# A minibinder against an FrmR-family regulator

The starting design is a 94-residue minibinder that lays its helices 1 and 4 against a helical surface of its target, an FrmR-family DNA-binding transcriptional regulator from Caldinitratiruptor microaerophilus. Every structure and outcome here comes from computation, not experiment.

Target sequence: MVNPATSPHKTRVDPETRKEIRHRLLRIAGQVQGLQRMLDEDRYCVDVLIQVEAAREGLRQVGRLLLRSHLETCVTDAVRRGDGPAAYDELIAILYKFCR

Starting binder: SEEDEELLKLLKVLIKSLDIAFSDEYIDEVVDRALELDEEEAYGFIYRAVYSAVMENARKVMSEEEIERFREVLDLFIEVVVNEVLYRLRRRRR

The predicted pose of the binder on its target:
Amino acid sequence: MVNPATSPHKTRVDPETRKEIRHRLLRIAGQVQGLQRMLDEDRYCVDVLIQVEAAREGLRQVGRLLLRSHLETCVTDAVRRGDGPAAYDELIAILYKFCR
Amino acid sequence: SEEDEELLKLLKVLIKSLDIAFSDEYIDEVVDRALELDEEEAYGFIYRAVYSAVMENARKVMSEEEIERFREVLDLFIEVVVNEVLYRLRRRRR
Repeated sequence: MVNPATSPHKTRVDPETRKEIRHRLLRIAGQVQGLQRMLDEDRYCVDVLIQVEAAREGLRQVGRLLLRSHLETCVTDAVRRGDGPAAYDELIAILYKFCR
Repeated sequence: SEEDEELLKLLKVLIKSLDIAFSDEYIDEVVDRALELDEEEAYGFIYRAVYSAVMENARKVMSEEEIERFREVLDLFIEVVVNEVLYRLRRRRR
């Protein structure tokens, strides 16, 4: 478990990846607002479910981009520090969490 | 150092495998074939396809000894990709 109170660093995501993630999150926020409106309008539940699945897919893509970014920074930072064993342990930890 | 070089090889394998395996082209191709199979057969097919792709990439840059050293990371990564492909398959069946 990553404890935010004890974490030494903020998430480091390169500017291009951060921009892509922010763009996708903005789209997802709009989708969620749309879901709220659909419920207020008593829209057909299958249409609502389709929209729920679209938002879920968007969040899965954000997760993939974050995983890719973290793998890259985890290894490159550990190589810079000369701390290969710590990098390997961290790779196992994050992949284990991502599997579930 | 030598350990550093081995870790950079592992990273290269993981990133390349992510870029290919999470591409719409790859997932669509594997899922299309899996749609003809029942759930148990589909899992086996998907696992073998993903395993084969990841290991083919690994063997291009890593020795068998290096692959065995990093086996736990590679196995976990394969599971991550298999779970994504299964998720896409289940969406297609709905």

Binder helix 1 runs along target Arg64, Arg68, Leu71, Val75 and Val79. Helix 4 covers target Tyr88, Ile92 and Leu95, then reaches the charged Glu53, Glu57 and Arg60.

Each candidate makes replacements in the parent sequence, the best binder so far. They carry forward only if the prediction improves.

## Helix 1 and the end of helix 4

Q: Binder Leu11 touches target Leu71, Glu72 and Val75, while binder Leu18 and Phe22 meet target Arg68 and Arg64, respectively. True or false: Leu11Ile + Leu18Ile + Phe22Trp would favor binding.

A: True, by a large predicted margin, and this becomes the parent sequence. Ile11 keeps target Leu71 and Val75, Ile18 adds target Arg64 and Leu67, and Trp22 reaches target Leu67 and Phe98, with a backbone hydrogen bond to Arg64. Fuller nonpolar coverage probably helps, though no single replacement can take the credit.

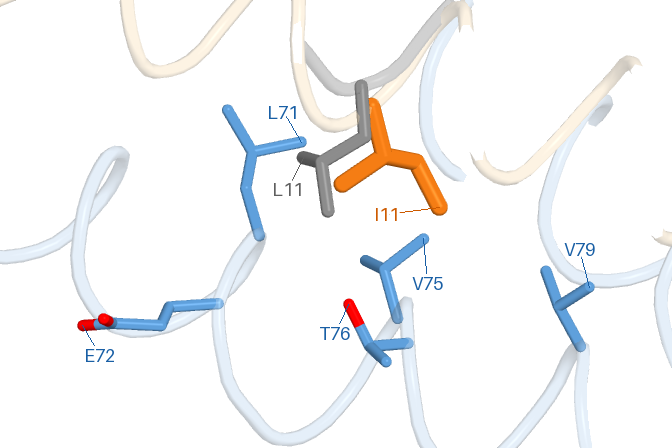
Leu11Ile, old side chain gray and new orange, with target Leu71, Glu72, Val75 and Val79 in blue. Here and below, any dashes link polar atoms that lie close in one sampled model; the discussion ignores those that don't recur across predictions.

Q: Binder Asp4 touches target Val79, and binder Asp19 pairs with target Arg68. Binder Glu79 grazes target Cys99, as binder Arg91 does target Glu53 and Glu57. How does Asp4Leu + Asp19Glu + Glu79Asp + Arg91Met change affinity?

A: It probably lowers it, the model predicts. Glu19 keeps the salt bridge, Asp79 loses contact, and Met91 rests against target Glu53. Removing a positive charge beside acidic residues may contribute.

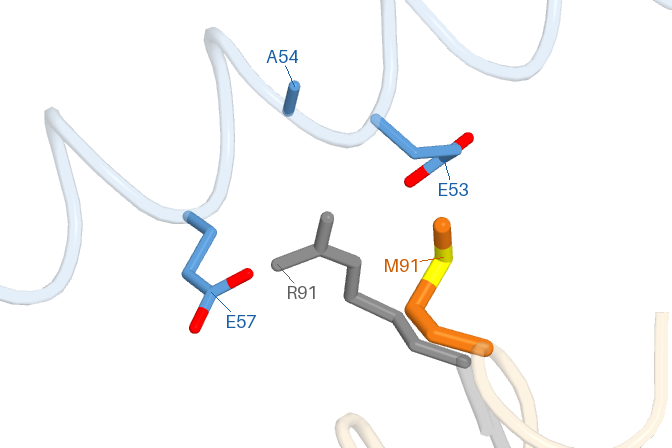
Arg91Met beside target Glu53, Ala54 and Glu57.

Q: Binder Leu8 and Leu10 lie against target Val79 and Tyr88, respectively. With Leu8Thr + Leu10Trp, would the binder hold on more firmly?

A: No, far less firmly in the prediction. Trp10 adds target Leu91, but Thr8 has no stable partner and binder Leu14 leaves target Leu71. Shrinking one side chain while enlarging another may unseat the helix.

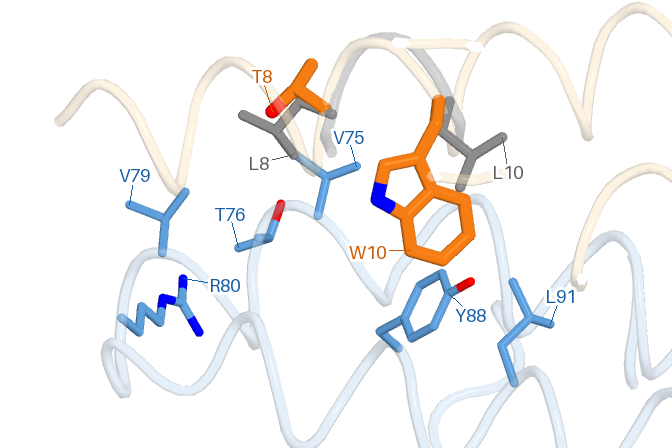
Leu8Thr + Leu10Trp with target Val79, Arg80, Tyr88 and Leu91.

Q: Binder Met62 has no lasting target contact, while binder Tyr87 hydrogen-bonds to target Glu53 and touches Glu57 and Arg60. Does Met62Leu + Tyr87Phe weaken the interaction?

A: No, the modelled interaction tightens, giving a new parent sequence. Phe87 gives up the hydrogen bonds and lies across target Arg56, Glu57 and Arg60. Their hydrocarbon stems may suit a plain ring, although Leu62 could contribute indirectly.

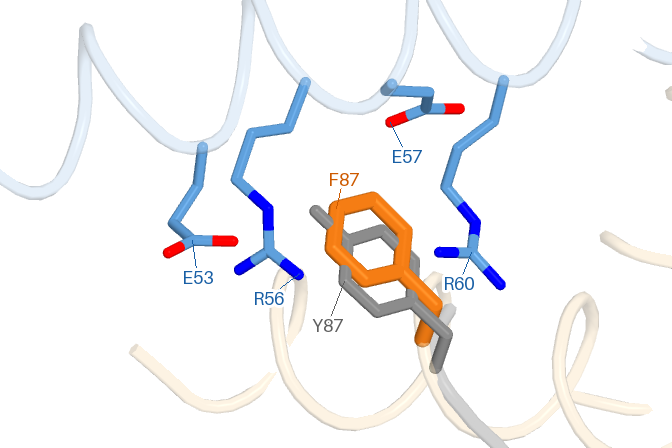
Tyr87Phe among target Glu53, Arg56, Glu57 and Arg60.

Q: Binder Asp4 meets target Val79, and binder Ile15 spans target Arg68, Leu71 and Glu72. Would Asp4Ile + Ile15Asn be preferred over the parent sequence?

A: No, the parent is predicted to bind far better. Ile4 only skims the surface, and Asn15 retains just target Leu71. A polar amide probably fits poorly where isoleucine supplies nonpolar contact.

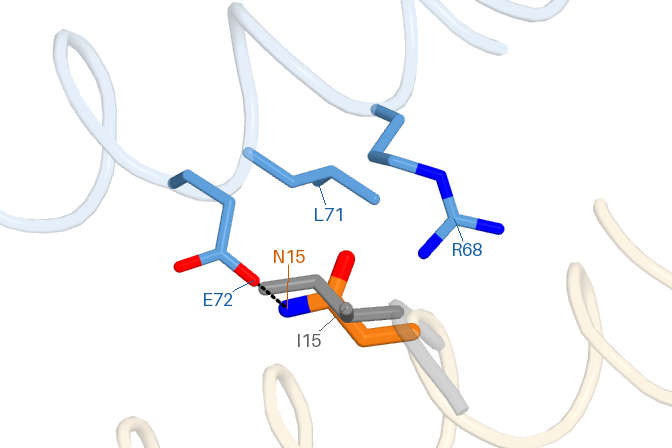
Ile15Asn facing target Arg68, Leu71 and Glu72.

## Around target Leu71 and Arg60

Q: Binder Ile11 touches target Leu71 and Val75, and binder Phe87 covers target Arg56, Glu57 and Arg60. True or false: Ile11Met + Phe87His would favor binding.

A: False; it is predicted to disfavor binding. Met11 adds target Leu91, but His87 keeps only target Arg60, with a hydrogen bond. Narrower ring coverage may outweigh these gains.

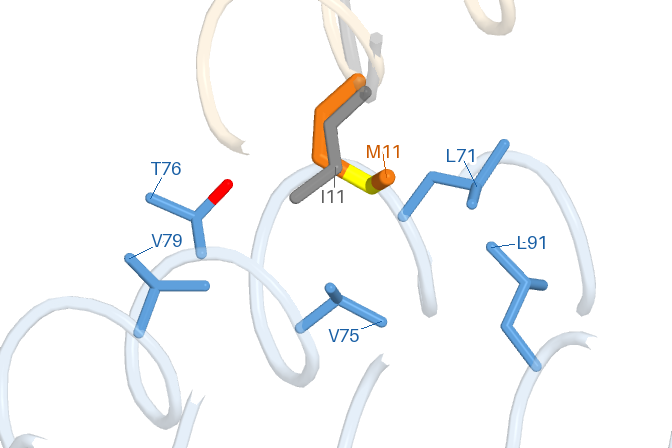
Ile11Met near target Leu71, Val75 and Leu91.

Q: Binder Phe70, Phe77, Glu79 and Phe87 touch target Tyr88, Leu95, Cys99 and the Arg60 patch, respectively. How does Phe70Met + Phe77Gln + Glu79His + Phe87Ala change affinity?

A: Predicted affinity falls. His79 keeps target Cys99, but Met70 and Ala87 make only faint contact and Gln77 disengages. Losing aromatic surface along helix 4 likely costs more than new polar contacts elsewhere return.

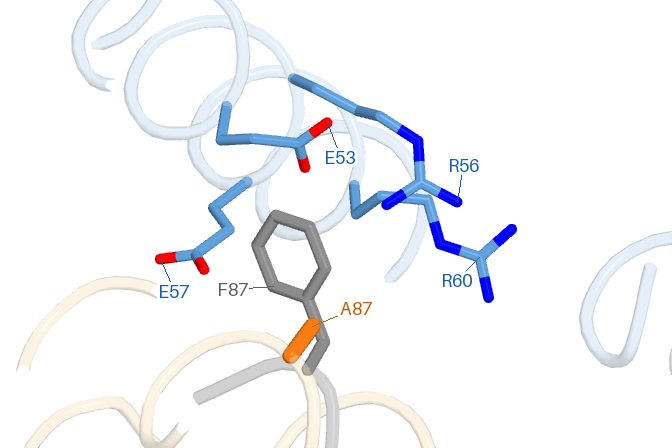
Phe87Ala opposite target Glu53, Arg56, Glu57 and Arg60.

Q: Binder Leu76 touches target Ile92, Leu95 and Tyr96, while binder Phe70 and Phe87 cover target Tyr88 and the Arg60 patch. Would Phe70Lys + Leu76Met + Phe87Tyr give a firmer hold?

A: No, the computed hold is looser. Lys70 and Met76 keep those partners and Tyr87 hydrogen-bonds to target Glu53, but packing slips elsewhere. The cause is unclear, though the result fits a preference for phenylalanine at binder position 87.

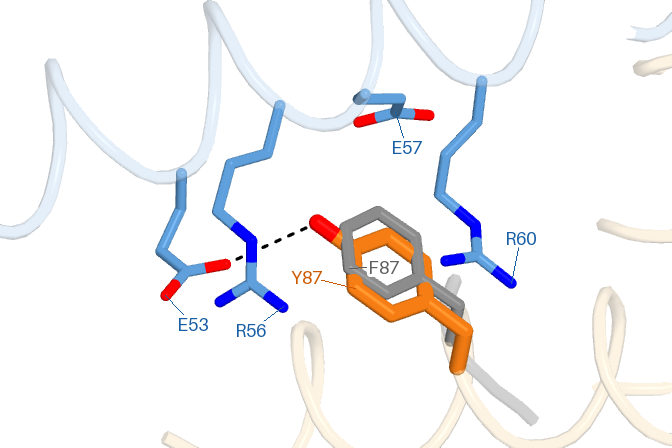
Phe87Tyr with target Glu53, Arg56, Glu57 and Arg60.

Q: Binder Ile11 rests on target Leu71 and Val75, and binder Arg91 forms a salt bridge with target Glu57. Does Ile11Lys + Arg91Val weaken the interaction?

A: Yes, the model predicts so. Lys11 gains a salt bridge to target Glu72 and a hydrogen bond to Thr76, while Val91 touches only target Glu53. The lost arginine pairing, or the cost of partly burying lysine, may explain it.

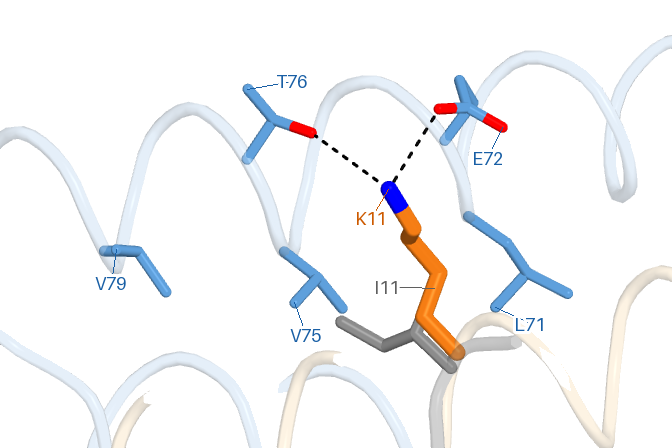
Ile11Lys beside target Leu71, Glu72, Val75 and Thr76.

## The rim and the Arg68 patch of the target

Q: Binder Asp4, Glu79 and Arg94 touch target Val79, Cys99 and Glu53, respectively; binder Glu25 has no regular partner. Would Asp4Thr + Glu25Gly + Glu79Met + Arg94Gln be preferred over the parent sequence?

A: Yes, it is predicted to bind better and becomes the parent. Thr4 keeps target Val79, Met79 grazes target Cys99, and Gln94 shifts to target Ile50. Binder Asn83 hydrogen-bonds to the target's Cys99 backbone, but binder Trp22 loses target Leu67 and Phe98. These mixed changes do not clearly explain the gain.

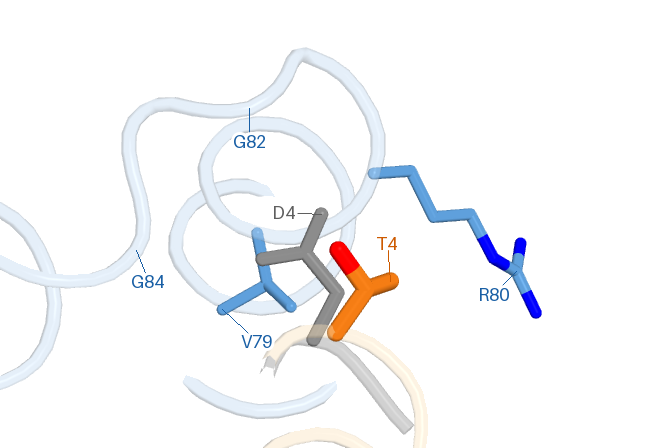
Asp4Thr near target Val79, Arg80, Gly82 and Gly84.

Q: Binder Asp19 pairs with target Arg68. Binder Arg69 brushes target Tyr88, binder Arg71 lacks a partner, and binder Gln94 meets target Ile50. True or false: Asp19Glu + Arg69Met + Arg71Tyr + Gln94Leu would favor binding.

A: False; weaker binding is expected. Glu19 loses the salt bridge and Leu94 moves to target Glu53. Either may matter, though Glu19 keeps that bridge in an earlier candidate, so its length alone is no explanation.

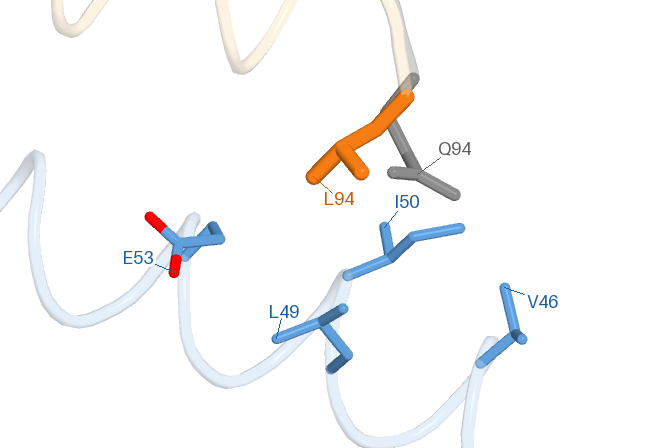
Gln94Leu with target Val46, Leu49, Ile50 and Glu53.

Q: Binder Ile15 spans target Arg68, Leu71 and Glu72. The binder's own Glu72 touches target Ile92, and its Met79 grazes target Cys99. How does Ile15Val + Glu72Gln + Met79Ile change affinity?

A: It is expected to lower it. All keep their partners, so the contacts leave this unexplained. The smaller Val15 may fill its site less completely.

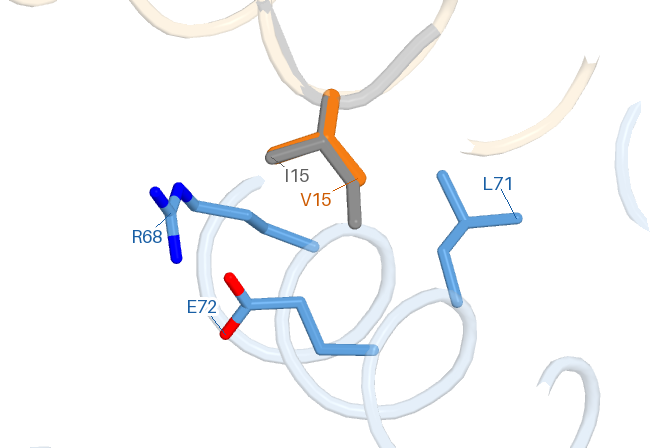
Ile15Val against target Arg68, Leu71 and Glu72.

## Around target Val79 and Arg64

Q: Binder Leu7 and Leu8 share target Val79, binder Phe77 touches target Leu95, and binder Arg91 pairs with target Glu57. With Leu7Thr + Leu8Asn + Phe77Tyr + Arg91Gln, would the binder grip more firmly?

A: No, the predicted grip is much weaker. Thr7 touches only target Gly84, Asn8 and Tyr77 make glancing contact, and Gln91 lets go. New hydrogen bonds from binder Thr4 to the target backbone apparently cannot replace the lost packing and salt bridge.

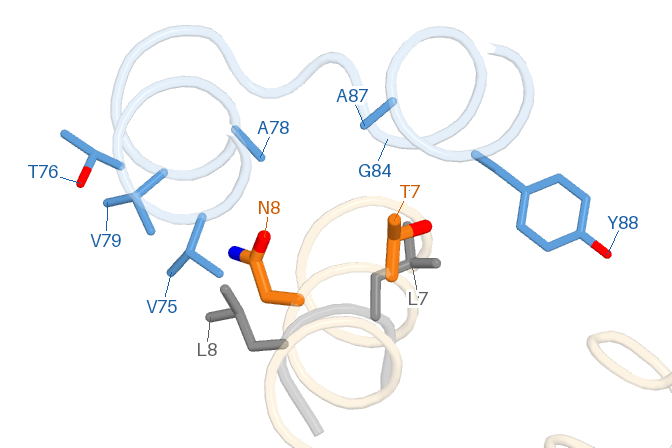
Leu7Thr + Leu8Asn around target Val75, Val79, Gly84 and Tyr88.

Q: Binder Trp22 leans on target Arg64, and binder Glu84 forms a salt bridge with target Arg60. Does Trp22Asn + Glu84Trp weaken the interaction?

A: Yes, greatly, in the model. Asn22 hydrogen-bonds to target Arg64 and Trp84 lies against it, but the Arg60 bridge disappears and binder Arg88 approaches target Arg64. Lost charge pairing and new repulsion are plausible causes.

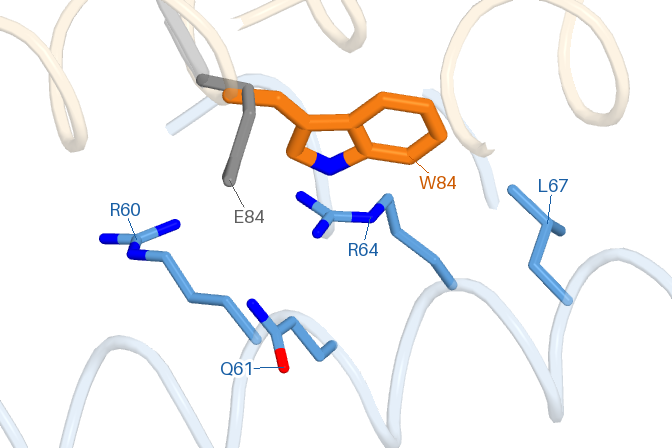
Glu84Trp near target Arg60, Gln61, Arg64 and Leu67.

Q: Binder Leu14 touches target Leu71, and binder Ile18 spans target Arg64, Leu67 and Arg68. Binder Met79 skims target Cys99, while binder Phe87 covers the target's Arg60 patch. Would Leu14Tyr + Ile18Leu + Met79Trp + Phe87Tyr be preferred over the parent sequence?

A: No, predicted binding is far better for the parent. The candidate cannot be placed reliably on the target, so its contacts are unknown and crowding by the larger rings is only a guess.

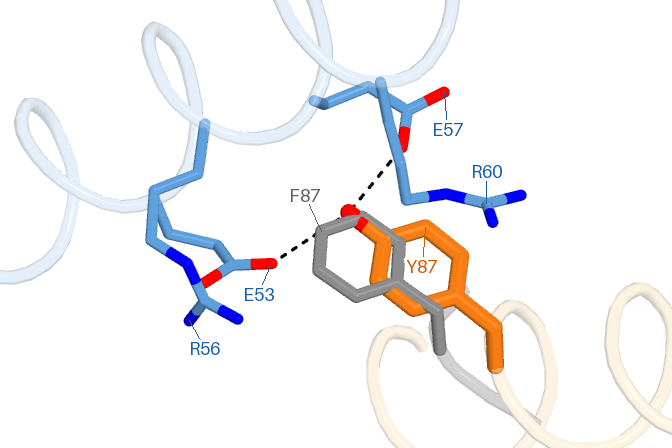
Phe87Tyr alongside target Glu53, Arg56, Glu57 and Arg60.

Q: Binder Glu3 grazes target Pro85, binder Leu7 touches target Val79, Gly84 and Tyr88, and binder Glu84 pairs with target Arg60. True or false: Glu3His + Leu7Lys + Glu84Asp would favor binding.

A: False; it strongly disfavors predicted binding. His3 makes no stable contact, Lys7 loses target Tyr88, and Asp84 scarcely reaches target Arg60. Lysine probably suits that nonpolar site poorly, and aspartate seems too short for the bridge.

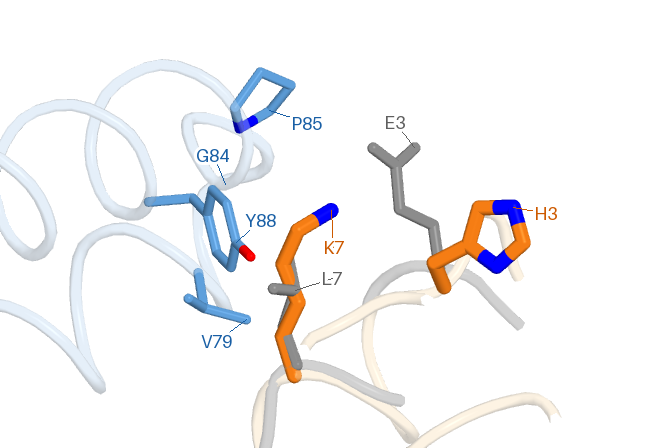
Glu3His + Leu7Lys with target Val79, Gly84, Pro85 and Tyr88.

## The whole interface

The best design, predicted to bind far better than the start, is: SEETEELLKLIKVLIKSIDIAWSDGYIDEVVDRALELDEEEAYGFIYRAVYSAVMENARKVLSEEEIERFREVLDLFIMVVVNEVLFRLRRRRQ

It carries Asp4Thr + Leu11Ile + Leu18Ile + Phe22Trp + Glu25Gly + Met62Leu + Glu79Met + Tyr87Phe + Arg94Gln, and its interface is modelled with confidence.

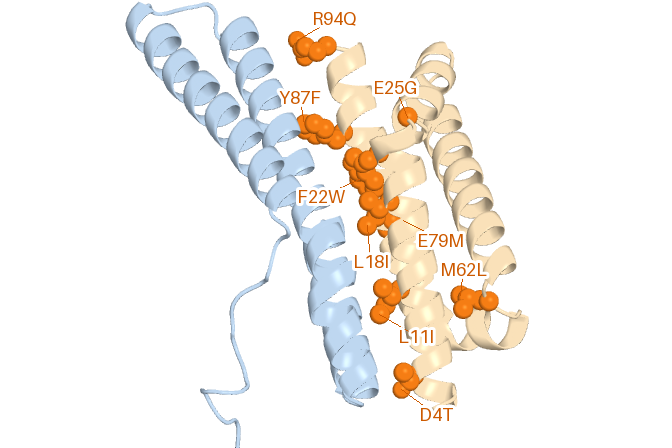
The final complex, target pale blue and binder pale orange, with side chains that differ from the start as orange spheres.

Because replacements come in groups, preferences at single positions are inferences. On binder helix 1, the predictions favor a nonpolar face: leucines at 7, 8, 10 and 14, isoleucines at 11, 15 and 18, and tryptophan at 22. On helix 4 they favor Phe70, Leu76 and Phe77 over target Tyr88, Ile92 and Leu95, and a plain aromatic ring at binder position 87.

Around that surface they favor matched charges, with binder Asp19, Glu84 and Arg91 facing target Arg68, Arg60 and Glu57, respectively. They disfavor breaking those pairs, removing helix 4's rings, or putting smaller or polar side chains into helix 1's nonpolar face, even when new hydrogen bonds appear in exchange.